# Substitutions in a nanobody against a YfcL family protein

The target is a YfcL family protein from Gammaproteobacteria: MTLEQTEQIIDQFVANILANGSDDELFASGYLQGHLDLILKGSQQAQHSFEQFMQRMEQSLSDAYGKNELSQIDRKLVEHCWSELKVKIC

The starting nanobody, numbered sequentially along its chain, is: QVQLVESGGGSVQAGGSLRLSCAASGSISDLFFLGWYRQAPGKQRELVAAINDTGYIYYADFVKGRFTISRDNAKNTVYLQMNSLKPEDTAVYYCKALVKGASPRSSRTSYWGQGTQVTVSS

Backbone model:
Amino acid sequence: MTLEQTEQIIDQFVANILANGSDDELFASGYLQGHLDLILKGSQQAQHSFEQFMQRMEQSLSDAYGKNELSQIDRKLVEHCWSELKVKIC
Amino acid sequence: QVQLVESGGGSVQAGGSLRLSCAASGSISDLFFLGWYRQAPGKQRELVAAINDTGYIYYADFVKGRFTISRDNAKNTVYLQMNSLKPEDTAVYYCKALVKGASPRSSRTSYWGQGTQVTVSS
Repeated sequence: MTLEQTEQIIDQFVANILANGSDDELFASGYLQGHLDLILKGSQQAQHSFEQFMQRMEQSLSDAYGKNELSQIDRKLVEHCWSELKVKIC
Repeated sequence: QVQLVESGGGSVQAGGSLRLSCAASGSISDLFFLGWYRQAPGKQRELVAAINDTGYIYYADFVKGRFTISRDNAKNTVYLQMNSLKPEDTAVYYCKALVKGASPRSSRTSYWGQGTQVTVSS
């Protein structure tokens, strides 16, 4: 899968949540989107493979979880949202 | 507490334009979602357009190309520019806002405006 195709799938995933999502899903997808935008742009500039992009995403989220920015409940919402998106891009 | 006040509704002929405004006031420092919804008589409320705090914008398929959502952060106001209006756009238009709260179980609070009527005659 190319990073361009990945970006299109991410955009459709976020758009669907904007249209149909619960308040919790809107929060989780917005948090996830902040990481996705940063990491995807960096990977496009560095001409990374899809696998390198995925590894960077997992590291970025792992680092954020370690900062205790999110409550346990909100972290689980973000983790769930990420796992749902991964089904669509992996 | 957050209050949402819609304005800009009214009656126009088909092909006309209206600009809706939704002014948010109160404890709004952590708004992360603003959306316009509409409800015609006998129908379910449906999303028209939305914008989140990262600037991502969604338009429903039925309004793409005719409506534009925008946000003025300084005024805490979201707008819906509605062009090329059709009789099927006749509905009450509602603004919805989501605000981050202080605790995990109340970390997100939704607010709705009272609505503004849009009527498009042929």

All structures and binding effects described here come from computation, not measurement.

1. The first mutant changes nanobody tyrosine 56 to isoleucine and proline 104 to leucine. Its predicted binding resembles that of the starting design, which remains the baseline. In CDR2, Tyr56 lies against target Asp11, Val14, Ala15, Leu18 and Gln33 and hydrogen-bonds to the Asp11 backbone, whereas Ile56 reaches only Leu18. Position 104 in CDR3 merely grazes the target with either side chain. Binder Phe32 gains contact with target Gly30, which may compensate, or the tyrosine may contribute less than its reach suggests.

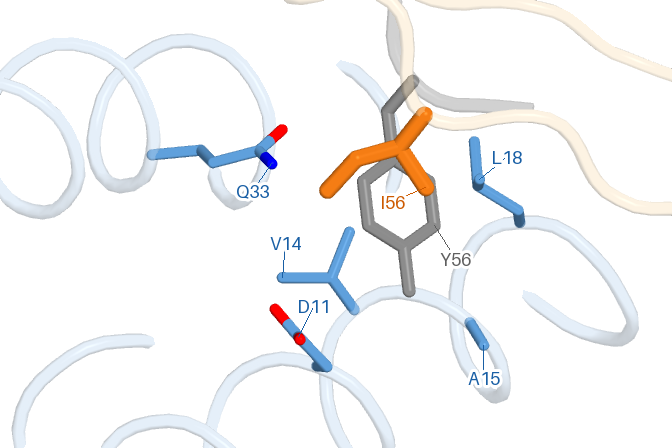
Tyrosine 56 (gray) to isoleucine (orange), with target Asp11, Val14, Ala15, Leu18 and Gln33 in blue. In every panel, a dashed line is a polar contact in that particular model; the discussion ignores those that don't recur across predictions.

2. This mutant changes phenylalanine 33 to serine, asparagine 52 to lysine and arginine 108 to phenylalanine. According to the model, it probably impairs recognition of the target, so the baseline stands. Binder Phe33 had covered target Leu18 and Leu26, Asn52 had hydrogen-bonded to target Gln33, and Arg108 had paired with target Asp24 and Asp74. No reliable complex emerges, so lost nonpolar contact and lost charge pairing are only possible causes.

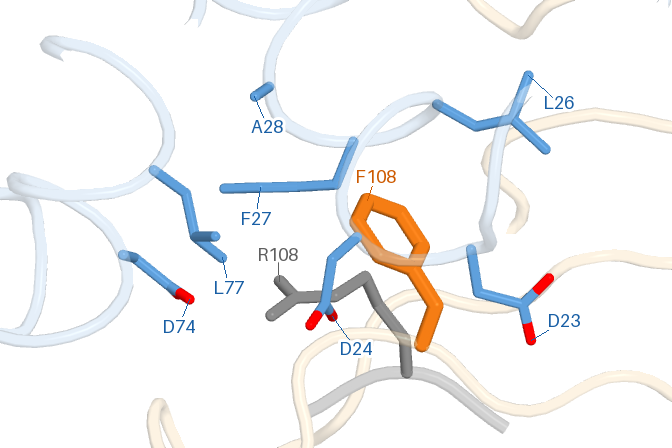
Arginine 108 to phenylalanine, overlaid on the earlier pose near target Asp24, Phe27 and Asp74.

3. Changing tyrosine 56 to arginine should make the nanobody bind more tightly, by prediction, and this mutant becomes the baseline. Arg56 trades the ring's broad packing for salt bridges with target Asp11 and Asp37. A long, positive side chain appears to suit these acidic helix residues. The nanobody also shifts: its Leu47 meets target Leu18 and its Ser110 bonds to target Asp23, while its Phe32 leaves target Leu26 and its Thr54 loses a hydrogen bond to target Gln33.

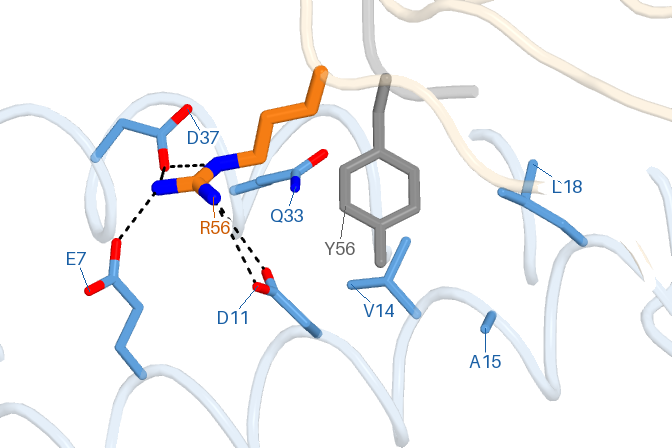
Tyrosine 56 to arginine, with target Glu7, Asp11, Gln33 and Asp37.

4. The next mutant changes aspartate 30 to asparagine, tyrosine 58 to histidine and arginine 108 to tyrosine. Its computed binding is similar to that of the baseline, which is retained. Binder position 30 makes no lasting contact, and His58 keeps target Leu18 but lacks the tyrosine's hydrogen bond to target Gln33. Tyr108 gives up the arginine's salt bridges, yet still rests on target Phe27 and hydrogen-bonds to target Asp74, which now pairs with binder Lys100. Gains and losses may roughly cancel.

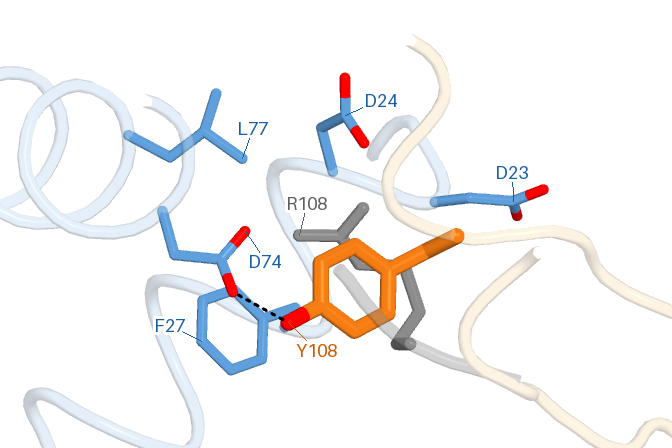
Arginine 108 to tyrosine, with target Asp23, Asp24, Phe27 and Asp74.

5. Arginine 56 to glutamate is combined with arginine 108 to leucine and serine 110 to threonine. The model suggests severely impaired recognition, and none is kept. The baseline arginines pair with target Asp11, Asp37, Asp24 and Asp74, and binder Ser110 bonds to target Asp23. The mutant cannot be placed with confidence, but removing positive charges and adding a negative one plausibly works against so acidic a surface.

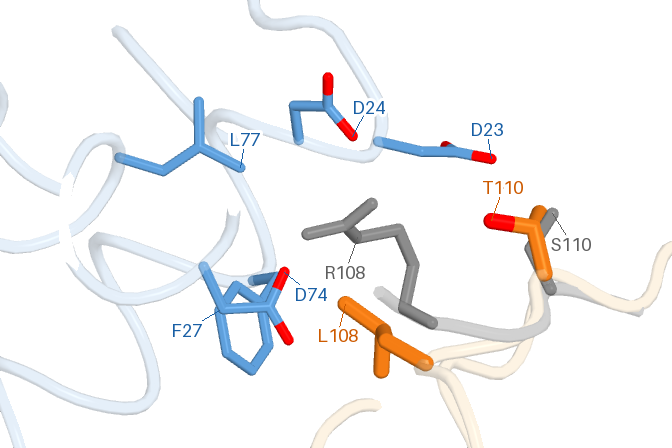
Arginine 108 to leucine and serine 110 to threonine, overlaid on the earlier pose near target Asp23, Asp24 and Asp74.

6. With lysine 100 to arginine and serine 106 to glutamate, the nanobody is expected to bind more tightly than the baseline, and both CDR3 substitutions are carried forward. Neither original residue holds a steady contact; Arg100 now just brushes target Asp74, and Glu106 stays free. Binder Ser110 adds a backbone hydrogen bond to target Asp23, while Arg108 loses packing against target Asp24. These small changes do not clearly explain the gain.

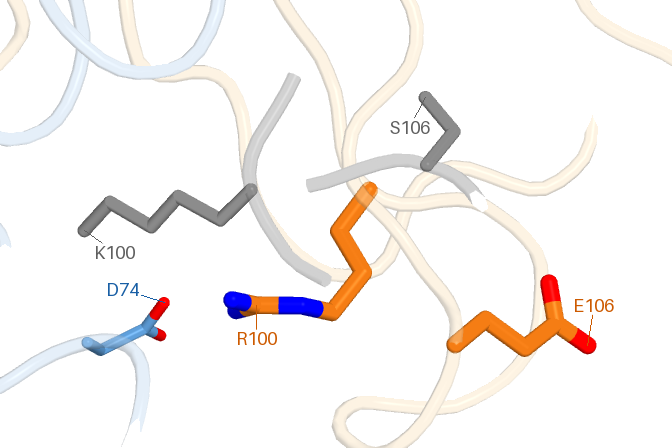
Serine 106 to glutamate and lysine 100 to arginine, with target Asp74 and the old binder overlaid on the new pose.

7. This mutant changes aspartate 30 to serine, arginine 105 to aspartate and arginine 108 to tyrosine. Its predicted binding trails the baseline's, and it is set aside. Binder positions 30 and 105 have no stable contacts before or after. Tyr108 keeps target Phe27 but loses the salt bridges to target Asp24 and Asp74. Reduced positive charge in CDR3 may be responsible, though no substitution is isolated.

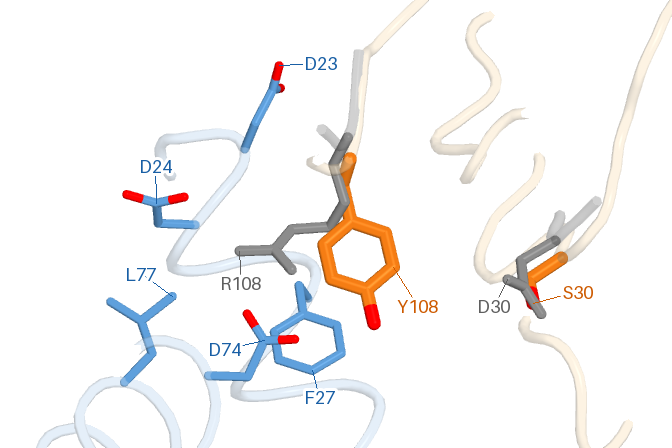
Arginine 108 to tyrosine and aspartate 30 to serine, with target Asp24, Phe27 and Asp74.

8. Alanine 50 to phenylalanine comes with tyrosine 58 to asparagine and leucine 98 to valine. In the model, recognition probably suffers greatly, so the baseline holds. Binder Ala50 and Tyr58 had both touched target Leu18, while Leu98 lay against target Asp23, Leu26 and Phe27. No dependable structure results. Crowding at position 50 and poorer packing by the smaller replacements are both conceivable.

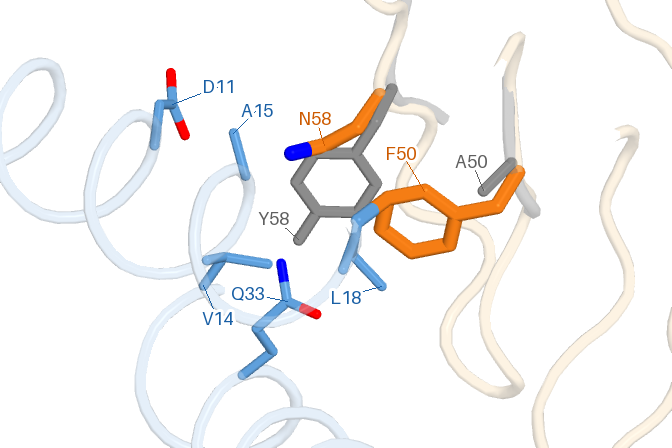
Tyrosine 58 to asparagine and alanine 50 to phenylalanine, with target Val14, Leu18 and Gln33.

9. Changing threonine 54 to leucine, tyrosine 58 to isoleucine and arginine 108 to asparagine is expected to give far weaker binding, and the mutant is dropped. Binder Thr54 had only skimmed target Gly34 and Asp37. Isoleucine cannot reproduce the Tyr58 hydrogen bond to target Gln33, nor asparagine the Arg108 salt bridges, but without a trustworthy pose the cause stays uncertain.

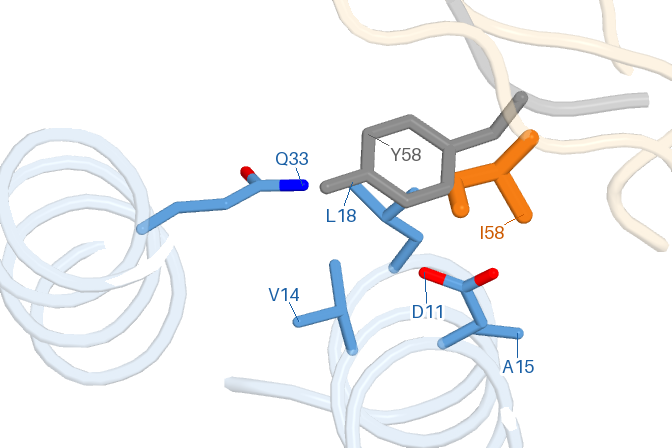
Tyrosine 58 to isoleucine, with target Val14, Leu18 and Gln33.

10. Phenylalanine 32 to leucine is made alone in CDR1. Modelled binding falls below that of the baseline, which keeps Phe32. The binder's ring rests against target Phe27, whereas leucine hardly reaches it. In this arrangement, the smaller side chain seems to leave a nonpolar contact unfilled.

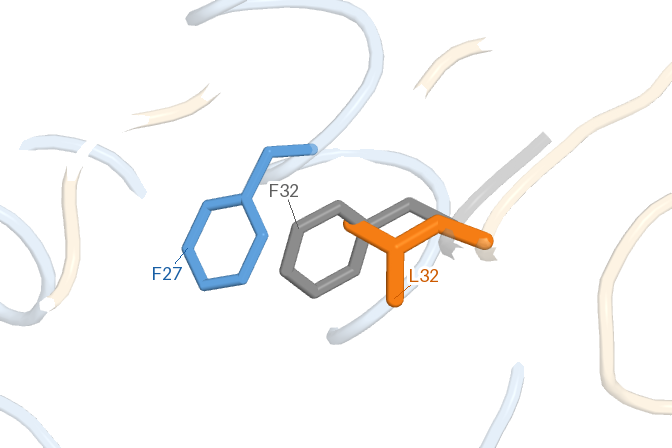
Phenylalanine 32 to leucine, beside target Phe27.

11. By the model's account, tyrosine 58 to threonine probably leaves recognition intact, and the baseline is unchanged. Tyr58 touches target Val14 and Leu18 and hydrogen-bonds to target Gln33; Thr58 sits against target Ala15 and Leu18. The salt bridge from binder Lys96 to target Asp23 also disappears. Neither the ring nor its hydrogen bond appears essential.

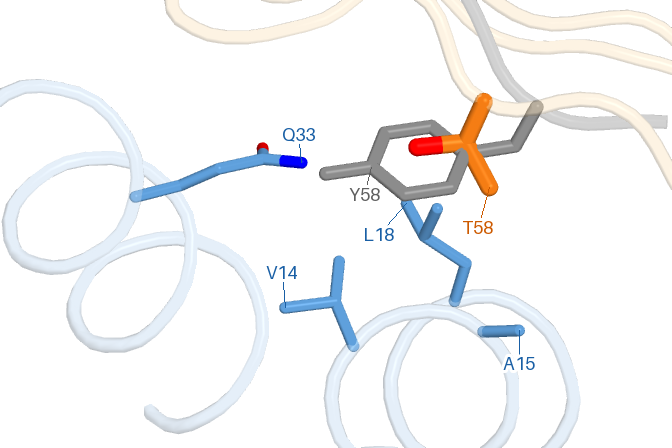
Tyrosine 58 to threonine, with target Val14, Ala15, Leu18 and Gln33.

12. The mutant with asparagine 52 to tyrosine and serine 110 to glutamine is predicted to bind less tightly than the baseline and is not adopted. Asn52 only grazes target Gln33, while Tyr52 reaches target Leu18, Gly30 and the Leu26 backbone. Gln110 still bonds to target Asp23 but lacks the serine's backbone bond. Binder Tyr37 and Ala50 lose target Leu18, and binder Leu98 loses target Phe27, suggesting that the added bulk displaces existing contacts.

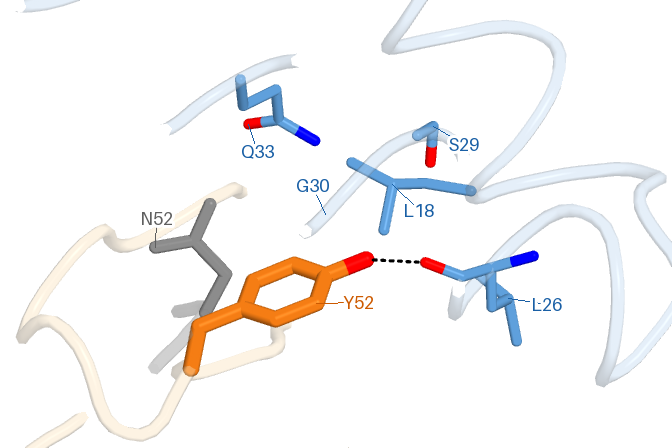
Asparagine 52 to tyrosine, with target Leu18, Leu26, Gly30 and Gln33.

13. This mutant changes leucine 31 to phenylalanine, tyrosine 58 to threonine and arginine 108 to tyrosine. Its computed binding surpasses the baseline's, and it becomes the new baseline. Binder position 31 has no steady contact either way, and Thr58 again meets target Ala15 and Leu18. Tyr108 exchanges salt bridges for hydrogen bonds to target Asp24 and lies along target Asp23, Asp24 and Phe27. Binder Phe32 gains target Tyr31, while binder Asn52 and Thr54 bond to target Asp37. The benefit may come from this overall fit, since Thr58 alone was neutral and earlier Tyr108 mutants brought no gain.

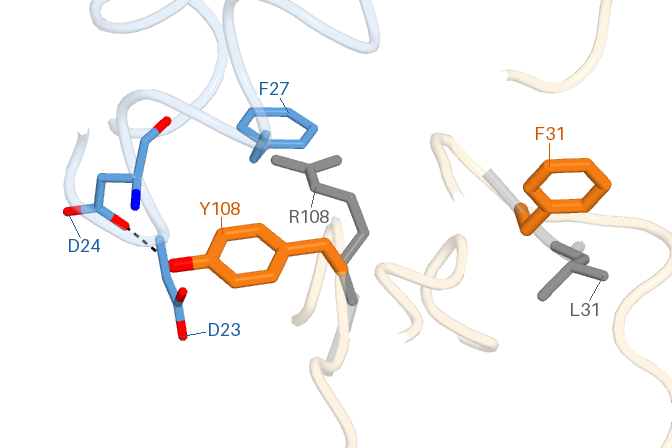
Arginine 108 to tyrosine and leucine 31 to phenylalanine, with target Asp23, Asp24 and Phe27 and the old binder overlaid on the new pose.

14. Phenylalanine 32 to leucine is combined with leucine 34 to methionine and aspartate 53 to serine. The model indicates that recognition probably improves, and all three enter the baseline. Leu32 preserves the ring's contacts with target Phe27, Gly30 and Tyr31, while binder positions 34 and 53 make no lasting contact. Binder Thr54 gains target Leu38, Tyr108 trades target Asp23 for Tyr31, and binder Ser107 leaves target Phe27 and Asp74. The contrast with mutant 10 suggests that leucine's fit depends on its surroundings. Removing a negative charge at position 53 may also help.

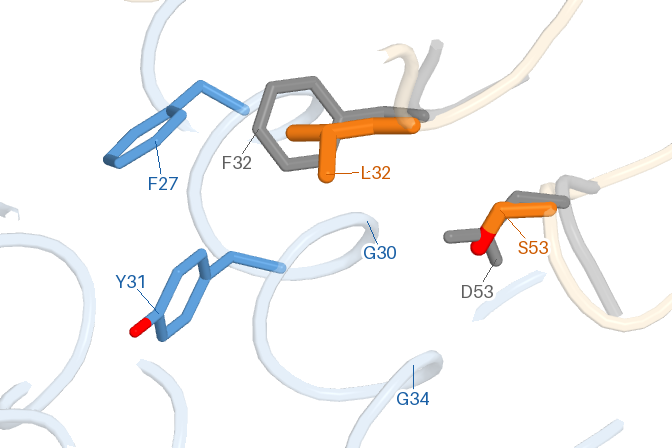
Phenylalanine 32 to leucine and aspartate 53 to serine, with target Phe27, Gly30, Tyr31 and Gly34.

15. Changing threonine 54 to valine, arginine 56 to glutamate and tyrosine 108 to serine is expected to weaken binding greatly, so the baseline stays. Val54, lacking a hydroxyl, loses target Asp37 and Leu38. Glu56 forfeits salt bridges with target Glu7, Asp11 and Asp37 and puts a like charge beside Asp37, which probably repels it. Ser108 bonds to the target's Asp23 backbone but abandons its Phe27 and Tyr31. The nanobody shifts, and its Leu32 loses target Gly30 and Tyr31.

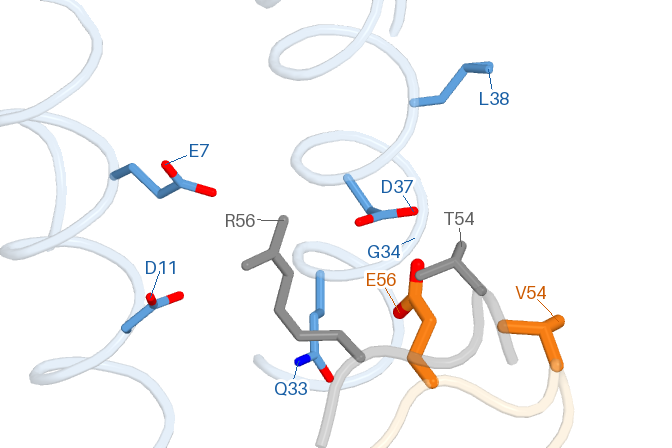
Arginine 56 to glutamate and threonine 54 to valine, with target Glu7, Asp11, Asp37 and Leu38.

16. This mutant changes phenylalanine 33 to leucine, threonine 54 to glycine and arginine 105 to aspartate. Predicted binding lags far behind the baseline's, and it is discarded. Leu33 retains target Leu18 and Leu26, but Gly54 has no side chain to hold target Asp37 and Leu38. Asp105 brushes target Ile73 instead of Lys67 and Asn68. The pose moves and binder Leu32 loses target Phe27, Gly30 and Tyr31, so the harm may extend beyond the substituted sites.

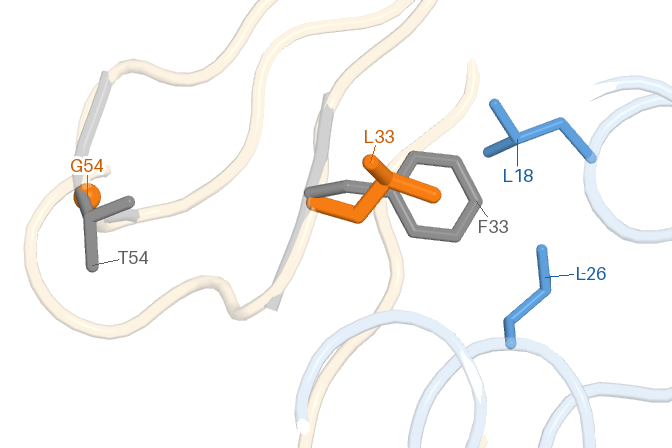
Phenylalanine 33 to leucine and threonine 54 to glycine, with target Leu18 and Leu26 and the old binder overlaid on the new pose.

17. As modelled, serine 110 to threonine probably preserves recognition, and the baseline keeps serine. The hydrogen bond to target Asp23 gives way to simple packing, and binder Tyr108 loses target Tyr31. That hydrogen bond seems dispensable when a similarly small residue maintains contact.

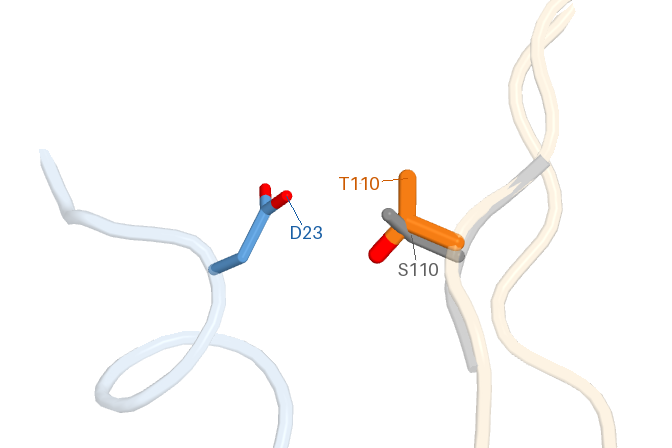
Serine 110 to threonine, beside target Asp23.

18. The leucine 32 to serine mutant is predicted to bind far less tightly than the baseline and is not kept. Leu32 covers target Phe27, Gly30 and Tyr31, whereas the small, polar serine scarcely reaches target Leu26 and Phe27. Binder Thr54 also loses target Leu38, and Tyr108 loses target Tyr31. This isolated substitution suggests that nonpolar bulk here supports the wider interface.

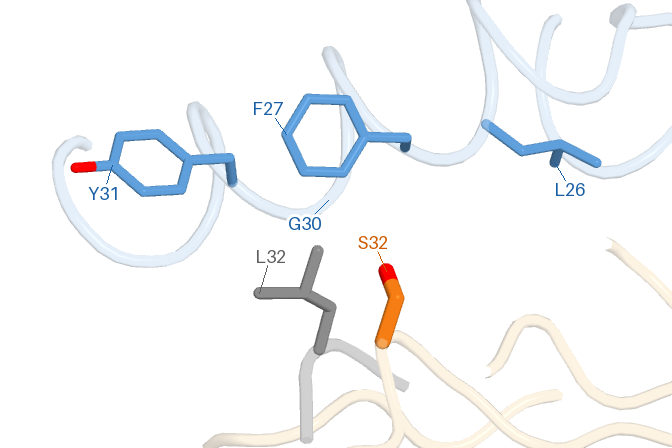
Leucine 32 to serine, with target Leu26, Phe27, Gly30 and Tyr31.

19. Leucine 98 to phenylalanine is paired with tyrosine 108 to threonine. Computed binding falls far short of the baseline's, and neither is retained. Phe98 keeps target Leu26 and Phe27 and adds Asp23, but Thr108 only skims target Asp23 and Phe27, where tyrosine had covered Phe27 and Tyr31. Binder Leu32 also loses target Gly30 and Tyr31. Uncovering this aromatic patch is a likely cause, though either substitution could contribute.

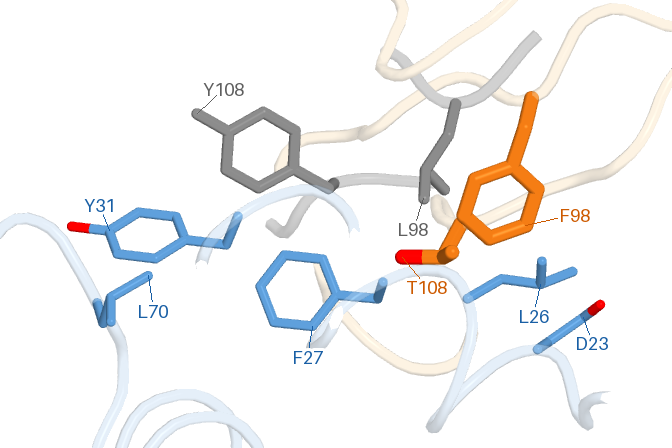
Leucine 98 to phenylalanine and tyrosine 108 to threonine, with target Asp23, Leu26, Phe27 and Tyr31.

The best design is mutant 14, which inherits the substitutions of mutants 3, 6 and 13. Its interface is modelled with confidence, and it is predicted to bind far better than the starting nanobody. Its sequence is: QVQLVESGGGSVQAGGSLRLSCAASGSISDFLFMGWYRQAPGKQRELVAAINSTGRITYADFVKGRFTISRDNAKNTVYLQMNSLKPEDTAVYYCKALVRGASPRESYTSYWGQGTQVTVSS

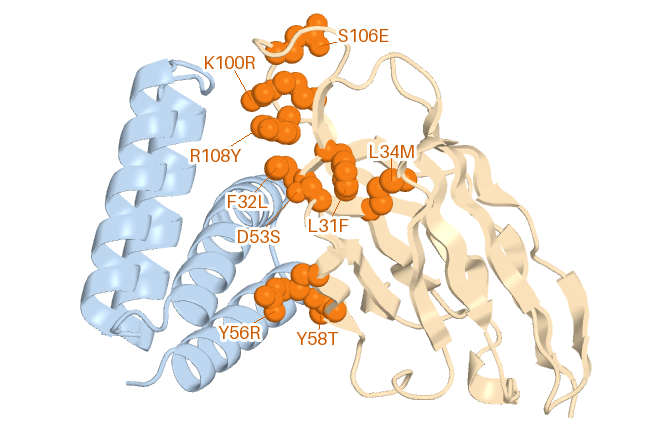
The final complex, with the target in pale blue, the binder in pale orange and side chains that differ from the start as orange spheres.

The predictions favor a binder that covers the nonpolar faces of the target's helices and complements the acids beside them. Binder position 32 needs a sizeable nonpolar side chain against target Phe27, Gly30 and Tyr31, with the choice of leucine or phenylalanine depending on context. Binder Leu98 and Tyr108 help cover that patch, while binder Phe33, Leu47, Ala50 and Thr58 surround target Leu18. Arginine is favored at binder position 56, facing target Glu7, Asp11 and Asp37, alongside compact hydrogen-bonding residues at 52 and 54. Binder Lys96 and Ser110 meet target Asp23. Position 58 accepts tyrosine or threonine, and 110 serine or threonine.

The predictions argue most directly against a small polar residue at binder position 32. With less certainty, because the substitutions came in groups, they also disfavor acids at 56 and 105, bulk at 50 and 52, loss of the hydroxyl at 54, and small side chains at 108.